Reshaping a minibinder against a Leptopilina venom protein

The starting design is a 91-residue minibinder with three helices, set against the venom allergen 3-like protein from Leptopilina, possibly just one domain of it. All structures here are models, and computation rather than experiment decides whether a change strengthens binding, weakens it or leaves it alone.

Target: MFSSKIVCSFSLIFTINEVFTQESCFNRELPAPSCITEKNGLSPGEKESILVKHNKLRKCLASGAEGTGSNNYGQPAAAYMPDLEWDEKLAKLAQKWADTCNYGHDRCLFGNAMGQNLGFISHSDESQLNYPSIVQGWYDEVKIFDGSQVENVMNFGGSAHYTQMISANTTKIGCGAIRYKSDGMTRIQLTCNYSPFVNMMGNGLYKKGTINQQMPSSGNPYHCE

Starting binder: MSVKEKIKYLLSQAMFWAEEDEDPLEDVKFILTALGRVLEENFDGASLEVELEGNTLSINVKLTEDMDEDLKELFKKFEEQFYKVLKKRSE

Co-folded model of the target and the binder:
Amino acid sequence: MFSSKIVCSFSLIFTINEVFTQESCFNRELPAPSCITEKNGLSPGEKESILVKHNKLRKCLASGAEGTGSNNYGQPAAAYMPDLEWDEKLAKLAQKWADTCNYGHDRCLFGNAMGQNLGFISHSDESQLNYPSIVQGWYDEVKIFDGSQVENVMNFGGSAHYTQMISANTTKIGCGAIRYKSDGMTRIQLTCNYSPFVNMMGNGLYKKGTINQQMPSSGNPYHCE
Amino acid sequence: MSVKEKIKYLLSQAMFWAEEDEDPLEDVKFILTALGRVLEENFDGASLEVELEGNTLSINVKLTEDMDEDLKELFKKFEEQFYKVLKKRSE
């Protein structure tokens, strides 16, 4: 039996991993939502579209086709960039967090080796709202990413959604979503959890492939979509 | 995780939360406090102190000369980027 200790900043911090398991995160109480949603969740088709969009972009980047970047150079091809697989446990955690309407990262990421991307679109015309466009918006941060860093990222430069998507050693994704009205607009908000979390300063995204092929010189550099 | 991996993890999380979350400062303080413990337990004379008063986050990092050059570079890059993130939020 542990004796009681005087509670201060030391002991609370070091127990964080034991508190934040997937099981405890599933069963946790969360605050009431800060918004009134029209819809919670993703249909099977919407889940598939998010997964397919991620994997299309990962394949395109890995092929060496991405010609944009912060230094007017394209991104190197990857030697290995497997498809992500959908994980329903990650998805359920993402949905439970999304249901709070909080636009922020979930503390349950600690100790669970998860990364998290957040995104939204607001529009007065609901026909313009789709989840693959949010995923494309995350990927488009490649335009401000310096591809010389792919094997050791020391400066994200506001591209952390992109680098999460293109982390070769991340293998699983699961997302949740909400839709609600705000200020005369309809908003969809996407929360995606990724596992394992490897998107860290001082880590690589992927190993470079052997290809240093010239991109087409047709004017504008190719951009994966 | 190794000590170096814990440091990379906590620095990266502090950065991403500060950049994206609507109201990140208490969470960032929490993350940086955990990082300070990792430093103090593993490197004599190293520290990271964090204080939050209202919307002002104050961070004081002390590294030792005999720490790994890779770790020192990591903290240097973190400081540069983190300052820009916080400045952008105040605009």
């Amino acid at each position: 039996m542990f004796s009681s200790k005087i509670v201060c900043s030391f002991s609370l911090i070091f127990t964080i991993n034991e508190v934040f398991t997937q099981e405890s995160c599933f069963n946790r109480e969360l605050p009431a939502p800060s918004c009134i949603t029209e819809k919670n969740g993703l249909s099977p088709g919407e889940k598939e579209s998010i997964l397919v969009k991620h994997n299309k972009l990962r394949k395109c980047l890995a092929s060496g086709a991405e010609g944009t970047g912060s230094n007017n150079y394209g991104q190197p091809a990857a030697a290995y960039m497997p498809d992500l697989e959908w994980d329903e446990k990650l998805a359920k955690l993402a949905q439970k967090w999304a249901d709070t309407c909080n636009y922020g990262h979930d503390r349950c990421l600690f100790g669970n080796a998860m990364g998290q991307n957040l995104g939204f679109i607001s529009h007065s015309d609901e026909s313009q709202l789709n989840y693959p466009s949010i995923v494309q918006g995350w990927y488009d941060e490649v335009k401000i990413f310096d591809g010389s860093q792919v094997e050791n990222v020391m400066n994200f430069g506001g591209s952390a959604h992109y680098t999460q998507m293109i982390s070769a050693n991340t293998t699983k994704i699961g997302c949740g979503a909400i839709r609600y009205k705000s200020d005369g607009m309809t908003r969809i908000q996407l929360t995606c959890n990724y596992s394992p979390f490897v998107n860290m300063m001082g880590n690589g995204l992927y190993k470079k492939g052997t290809i240093n092929q010239q991109m087409p010189s047709s004017g504008n550099p190719y951009h994966c979509e | 995780m190794s000590v170096k991996e814990k440091i990379k993890y906590l620095l990266s999380q502090a950065m991403f939360w500060a950049e994206e979350d609507e109201d990140p400062l208490e969470d960032v303080k929490f993350i940086l406090t955990a990082l300070g413990r990792v430093l103090e337990e593993n490197f004599d004379g190293a520290s990271l102190e964090v204080e939050l008063e209202g919307n002002t986050l104050s961070i004081n990092v002390k590294l030792t000369e005999d720490m790994d050059e890779d770790l020192k570079e990591l903290f240097k890059k973190f400081e540069e980027q983190f300052y820009k993130v916080l400045k952008k939020r105040s605009e």

The binder's first helix lies across the target's F110, F156, F197 and M200, and the loop after it runs alongside target residues Y103 to H105. From the second helix, D27 forms a salt bridge with the target's R107, while the third helix rests near the target's M154 and M201. Each variant is compared with the parent sequence, meaning the best design up to that point. Replacements are always in the binder.

The first variant is R37E, in the second helix, where the arginine rests against the target's I13 and F14. Predicted binding is stronger, and this becomes the parent sequence. The binder settles differently, with the glutamate against the target's S9 and L12. No salt bridge appears to explain the gain, though a long, positively charged side chain may have suited this largely nonpolar stretch poorly.

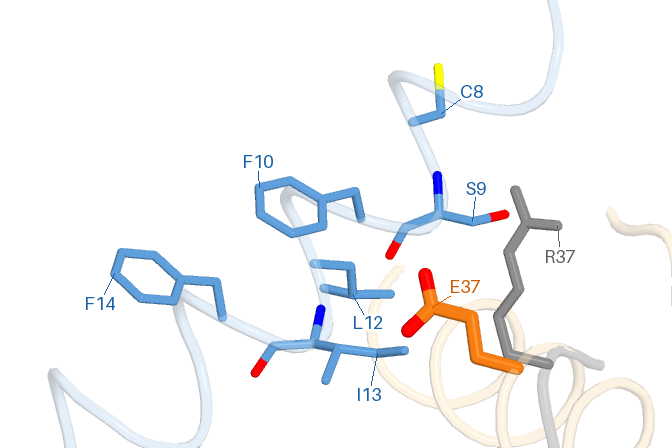
R37E near target residues S9, L12, I13 and F14, with the old side chain gray, the new one orange and the target's residues blue. The close-ups each come from a single predicted structure, whose polar contacts are dashed; the discussion ignores those that don't recur across predictions.

The next variant combines Y9F, E20Q, D21S and E40Q. Y9 lies against the target's F110, F197 and M200 and hydrogen-bonds to the L109 backbone. In the loop, E20 hydrogen-bonds to the target's H161, and D21 to both the backbone and side chain of H105. E40 has no lasting contact. Predicted binding is much weaker. F9 keeps its nonpolar neighbors and Q20 still bonds to H161, but S21 lets go of the target, the binder moves, and its E22 loses a backbone bond to Y103. A loosened loop is a plausible cause, although the four replacements cannot be separated here.

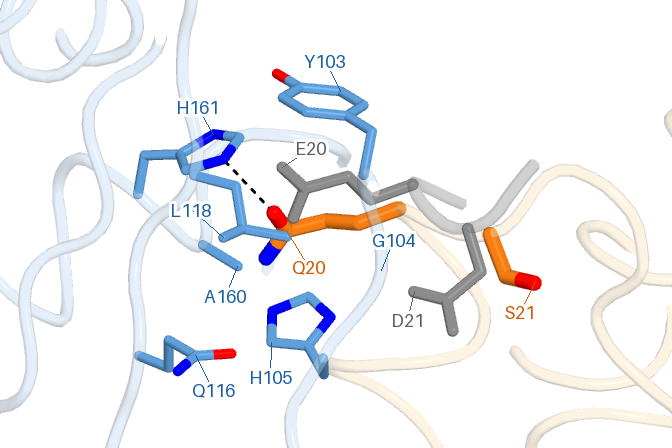
E20Q and D21S beside the target's Y103, G104, H105 and H161.

E41H replaces a second-helix glutamate that has no regular partner on the target. Predicted binding is essentially unchanged, so the parent sequence stays. The histidine only grazes the target's I6 and S9, probably too lightly to matter.

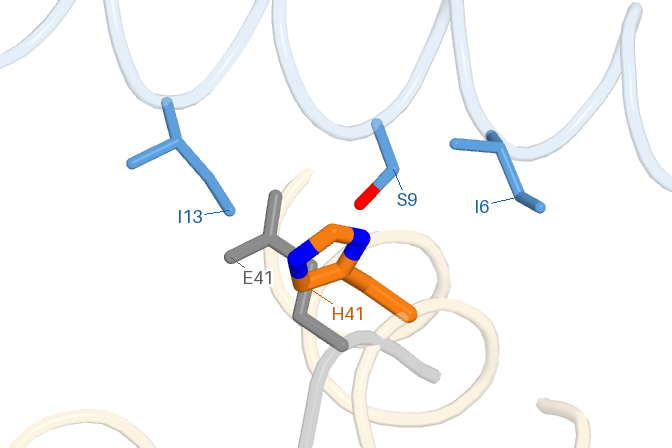
E41H near the target's I6, S9 and I13.

Y9F on its own removes the first-helix hydroxyl that bonds to the target's L109 backbone. This leaves predicted binding about level, and the replacement is not kept. The phenylalanine still sits against the target's F110, F197 and M200, suggesting that the ring does the useful work and that Y9F alone does not account for the four-replacement variant's drop.

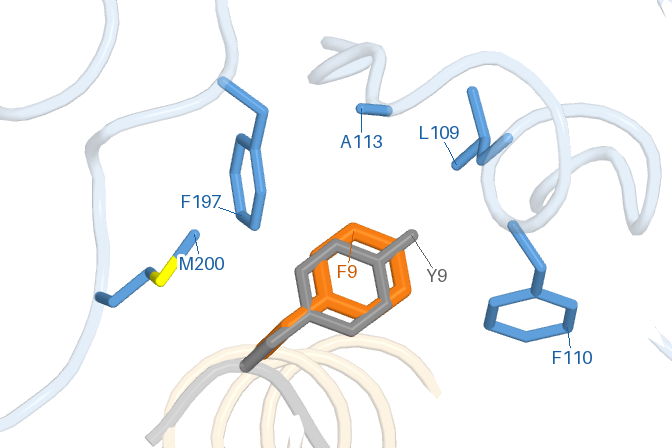
Y9F among the target's L109, F110, A113, F197 and M200.

D21E lengthens the loop aspartate that touches the target's G104 and bonds to H105. The result is much weaker predicted binding. The glutamate makes the same contacts, but the binder shifts and neighboring E20 comes away from the target's L118 and H161. Holding H105 with an extra methylene group seems to push the loop out of place.

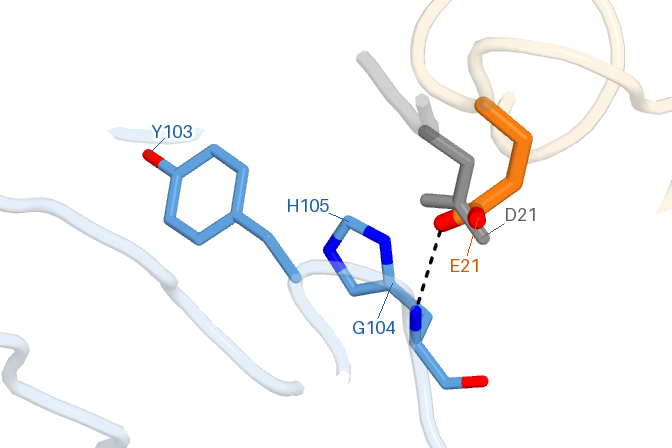
D21E next to the target's Y103, G104 and H105.

W17H changes the first-helix tryptophan that spans the target's H105, D106, R107 and F110. Predicted binding falls sharply. The histidine reaches only H105, and the binder changes position. A small, polar ring probably cannot cover the surface that the broad indole does.

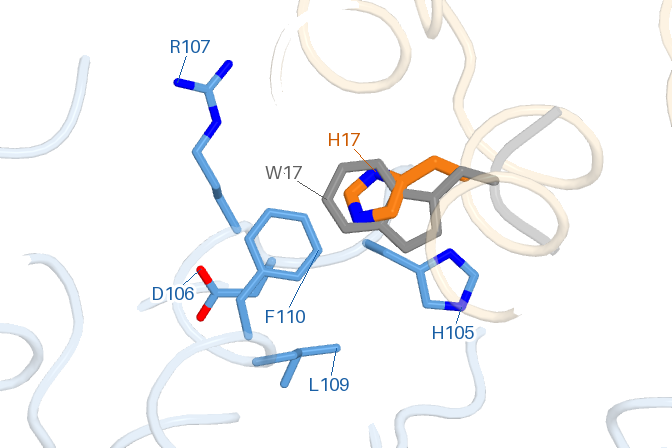
W17H facing the target's H105, D106, R107, L109 and F110.

Another variant brings together E5L, E37A and E40Q. E5, in the first helix, brushes the target's M200, while in the second helix E37 meets the target's S9 and L12 and E40 has no stable contact. Predicted binding is far weaker, and the model cannot place the binder reliably. All three replacements remove negative charge, but without a trustworthy structure the cause stays open.

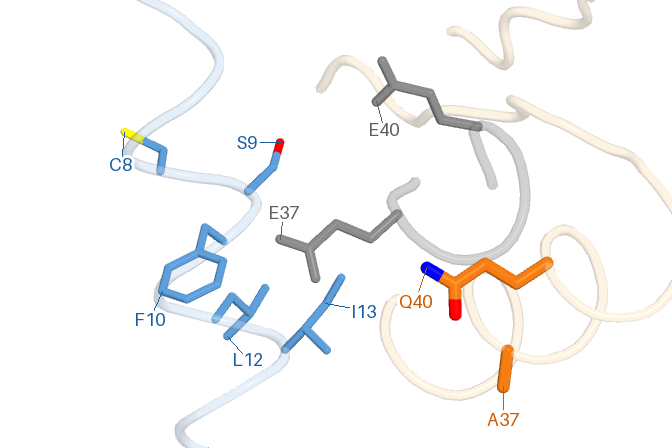
E37A and E40Q, overlaid on the parent's position, near the target's S9, F10, L12 and I13.

S2T, F16I and Q81N are tried together. S2, near the start of the chain, makes no lasting contact. F16, in the first helix, sits against the target's F156, A160 and F197, and Q81, in the third, bonds to the backbone of M154 and F156. Predicted binding improves, and all three enter the parent sequence. T2 stays clear of the target, the binder's I16 meets F156, A160 and N199, and N81 only skims M154 and N155. The binder's K8 also loses its hold on G202. A more compact nonpolar residue may fit better at position 16, but the contacts do not explain the gain and no replacement is tested alone.

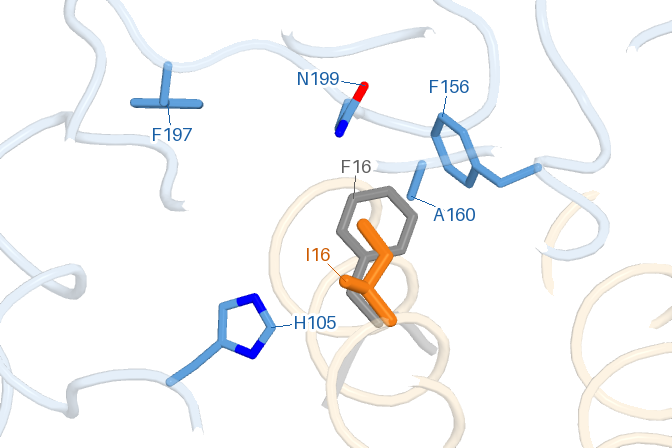
F16I near the target's F156, A160, F197 and N199.

D21E returns on this new parent, where the aspartate still touches the target's G104 and bonds to H105. Predicted binding is weaker. The glutamate keeps the bond to the H105 backbone but not to its side chain, and as the binder moves, E20 loses its bond to H161 and E22 its bond to Y103. Again, the longer acid appears to disturb its neighbors.

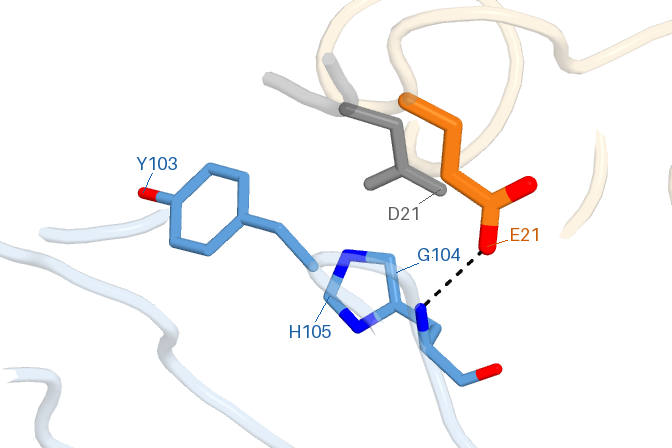
D21E in the updated parent, beside the target's Y103, G104 and H105.

L63I alters a loop leucine that makes no consistent contact with the target. There is no real change in predicted binding, and the leucine stays. Although the binder sits a little differently, the isoleucine is also away from the interface, which likely makes the swap immaterial.

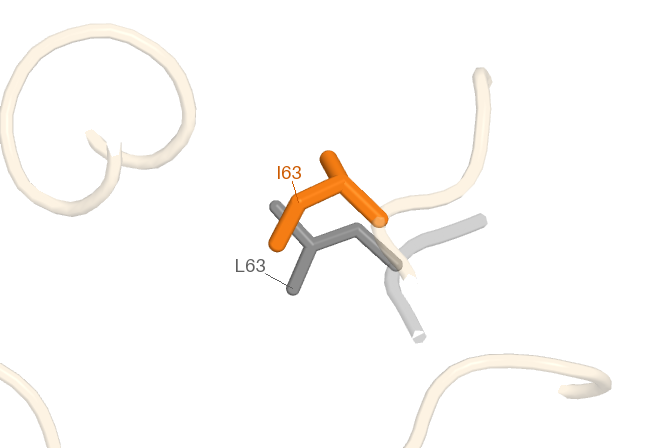
L63I, with no target residue near enough to draw.

L11A trims a first-helix leucine that lightly touches the target's M201. Predicted binding holds steady, and the parent sequence is retained. The alanine falls short of the target, while the binder's M15 now meets M201, perhaps making up for a contact that was marginal anyway.

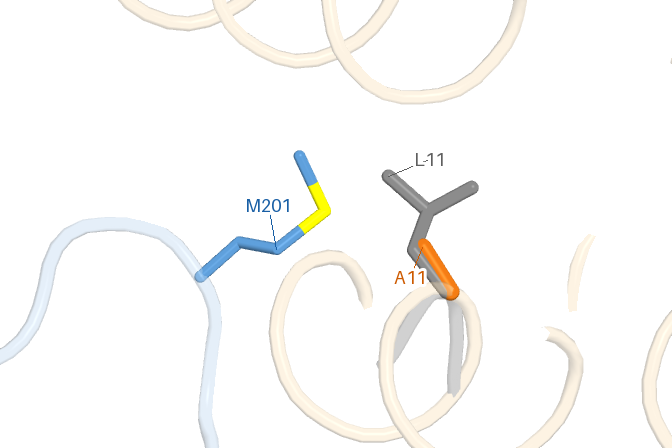
L11A near the target's M201.

The next variant carries Y9F, Q13H, D21M and E22W. In the first helix, Y9 lies against the target's F110, F197 and M200, and Q13 against F110. In the loop, D21 bonds to the target's H105 and E22 to the Y103 backbone. Predicted binding comes out stronger, and this is the new parent sequence. F9 adds the target's A113, H13 spreads across L109, F110 and F197, and W22 rests on Y103. The binder's K8 regains G202 and S12 reaches F156, while M21 leaves the target and E20 loses H161. Fuller coverage of nonpolar surface may be responsible, though no single replacement can claim the gain. The aspartate at 21 and the bond to H161 are evidently dispensable in this setting.

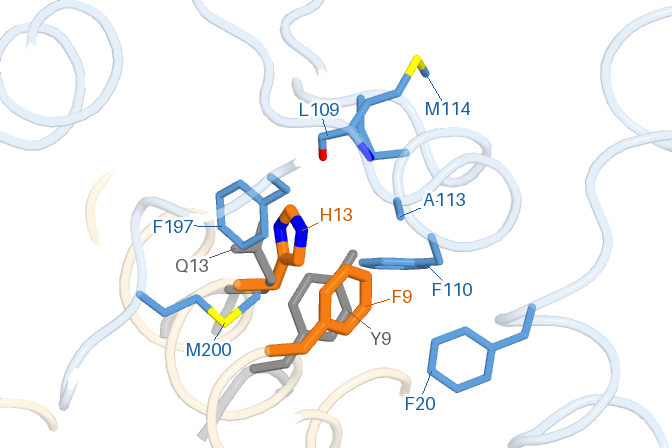
Y9F and Q13H against the target's L109, F110, A113, F197 and M200.

E37M replaces the second-helix glutamate, which by now only grazes the target's L12. Predicted binding is about the same, and the glutamate is kept. The methionine finds no regular contact, so the earlier gain at this position may owe more to removing arginine than to adding an acid.

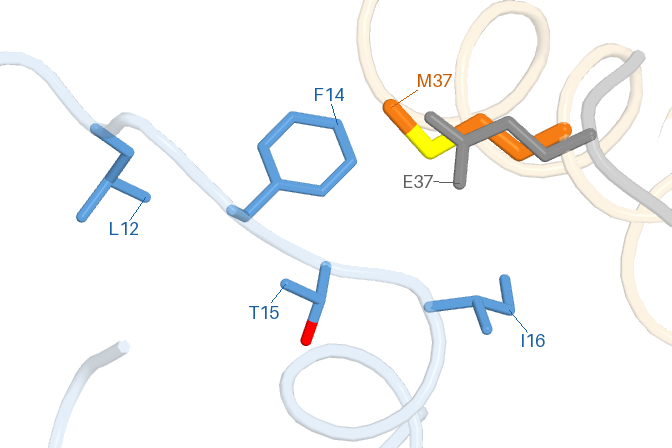
E37M near the target's L12, F14, T15 and I16.

A34I enlarges a second-helix alanine in faint contact with the target's I16. Predicted binding hardly moves, and the parent sequence stands. The isoleucine touches that residue just as lightly, so its extra bulk apparently buries little.

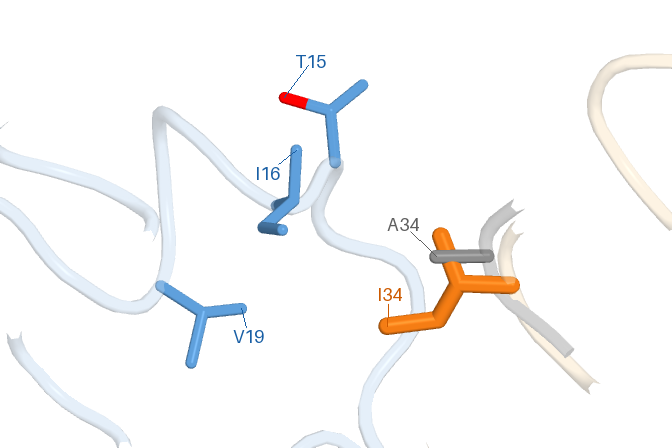
A34I near the target's T15, I16 and V19.

M15F, D23Y and F78I come as a set. M15, in the first helix, lies against the target's F156 and M201, and F78, in the third, also meets M201. In this parent, loop residue D23 fills D21's former role, touching the target's G104 and bonding to the backbone and side chain of H105. Predicted binding is much weaker, with no dependable placement of the binder. Losing the short acid at H105 or disturbing the fit around M201 could each be to blame.

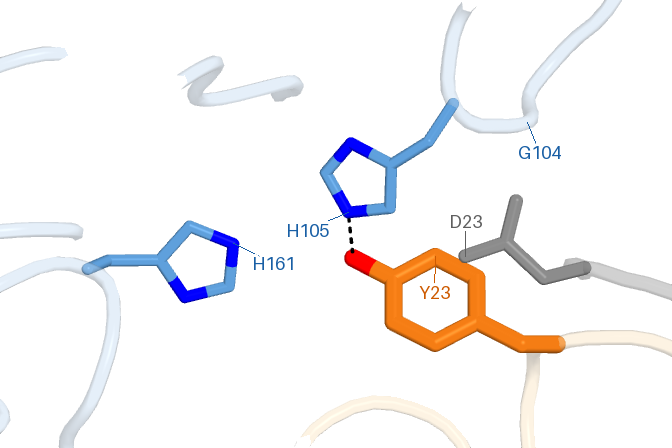
D23Y beside the target's G104, H105 and H161.

The best design overall carries S2T, Y9F, Q13H, F16I, D21M, E22W, R37E and Q81N. Its predicted binding is much stronger than the starting design's, and its interface is modelled with confidence.

Final binder: MTVKEKIKFLLSHAMIWAEEMWDPLEDVKFILTALGEVLEENFDGASLEVELEGNTLSINVKLTEDMDEDLKELFKKFEENFYKVLKKRSE

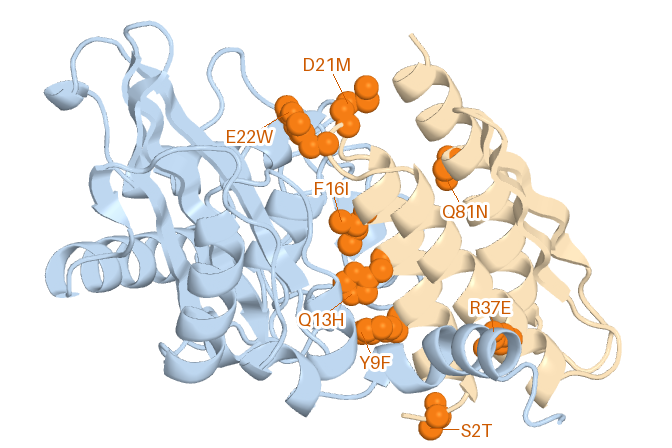
The whole final complex, with the target pale blue, the binder pale orange and side chains that differ from the start as orange spheres.

For this target, the predictions favor a first helix that covers the nonpolar surface of F110, F156, F197, M200 and M201. On the binder, that means an aromatic ring at position 9 and a large tryptophan at 17, which reaches from the target's H105 to F110. The best design adds H13, M15 and I16 on this helix and W22 against the target's Y103, though none is tested alone. Its F30 and I31 help cover the target's F110, and its L74 and F78 meet M201.

Around that core, the models favor a short acid at the target's H105, supplied by binder position 21 or 23. The best design also keeps D27 paired with the target's R107, and K8 and S12 hydrogen-bonded along M201 to N203. The predictions argue against shrinking W17 to histidine, lengthening D21 to glutamate while it holds H105, arginine at 37, and the combined changes at 5, 37 and 40 or at 15, 23 and 78. The replacements tried at 11, 34, 41 and 63 make little predicted difference.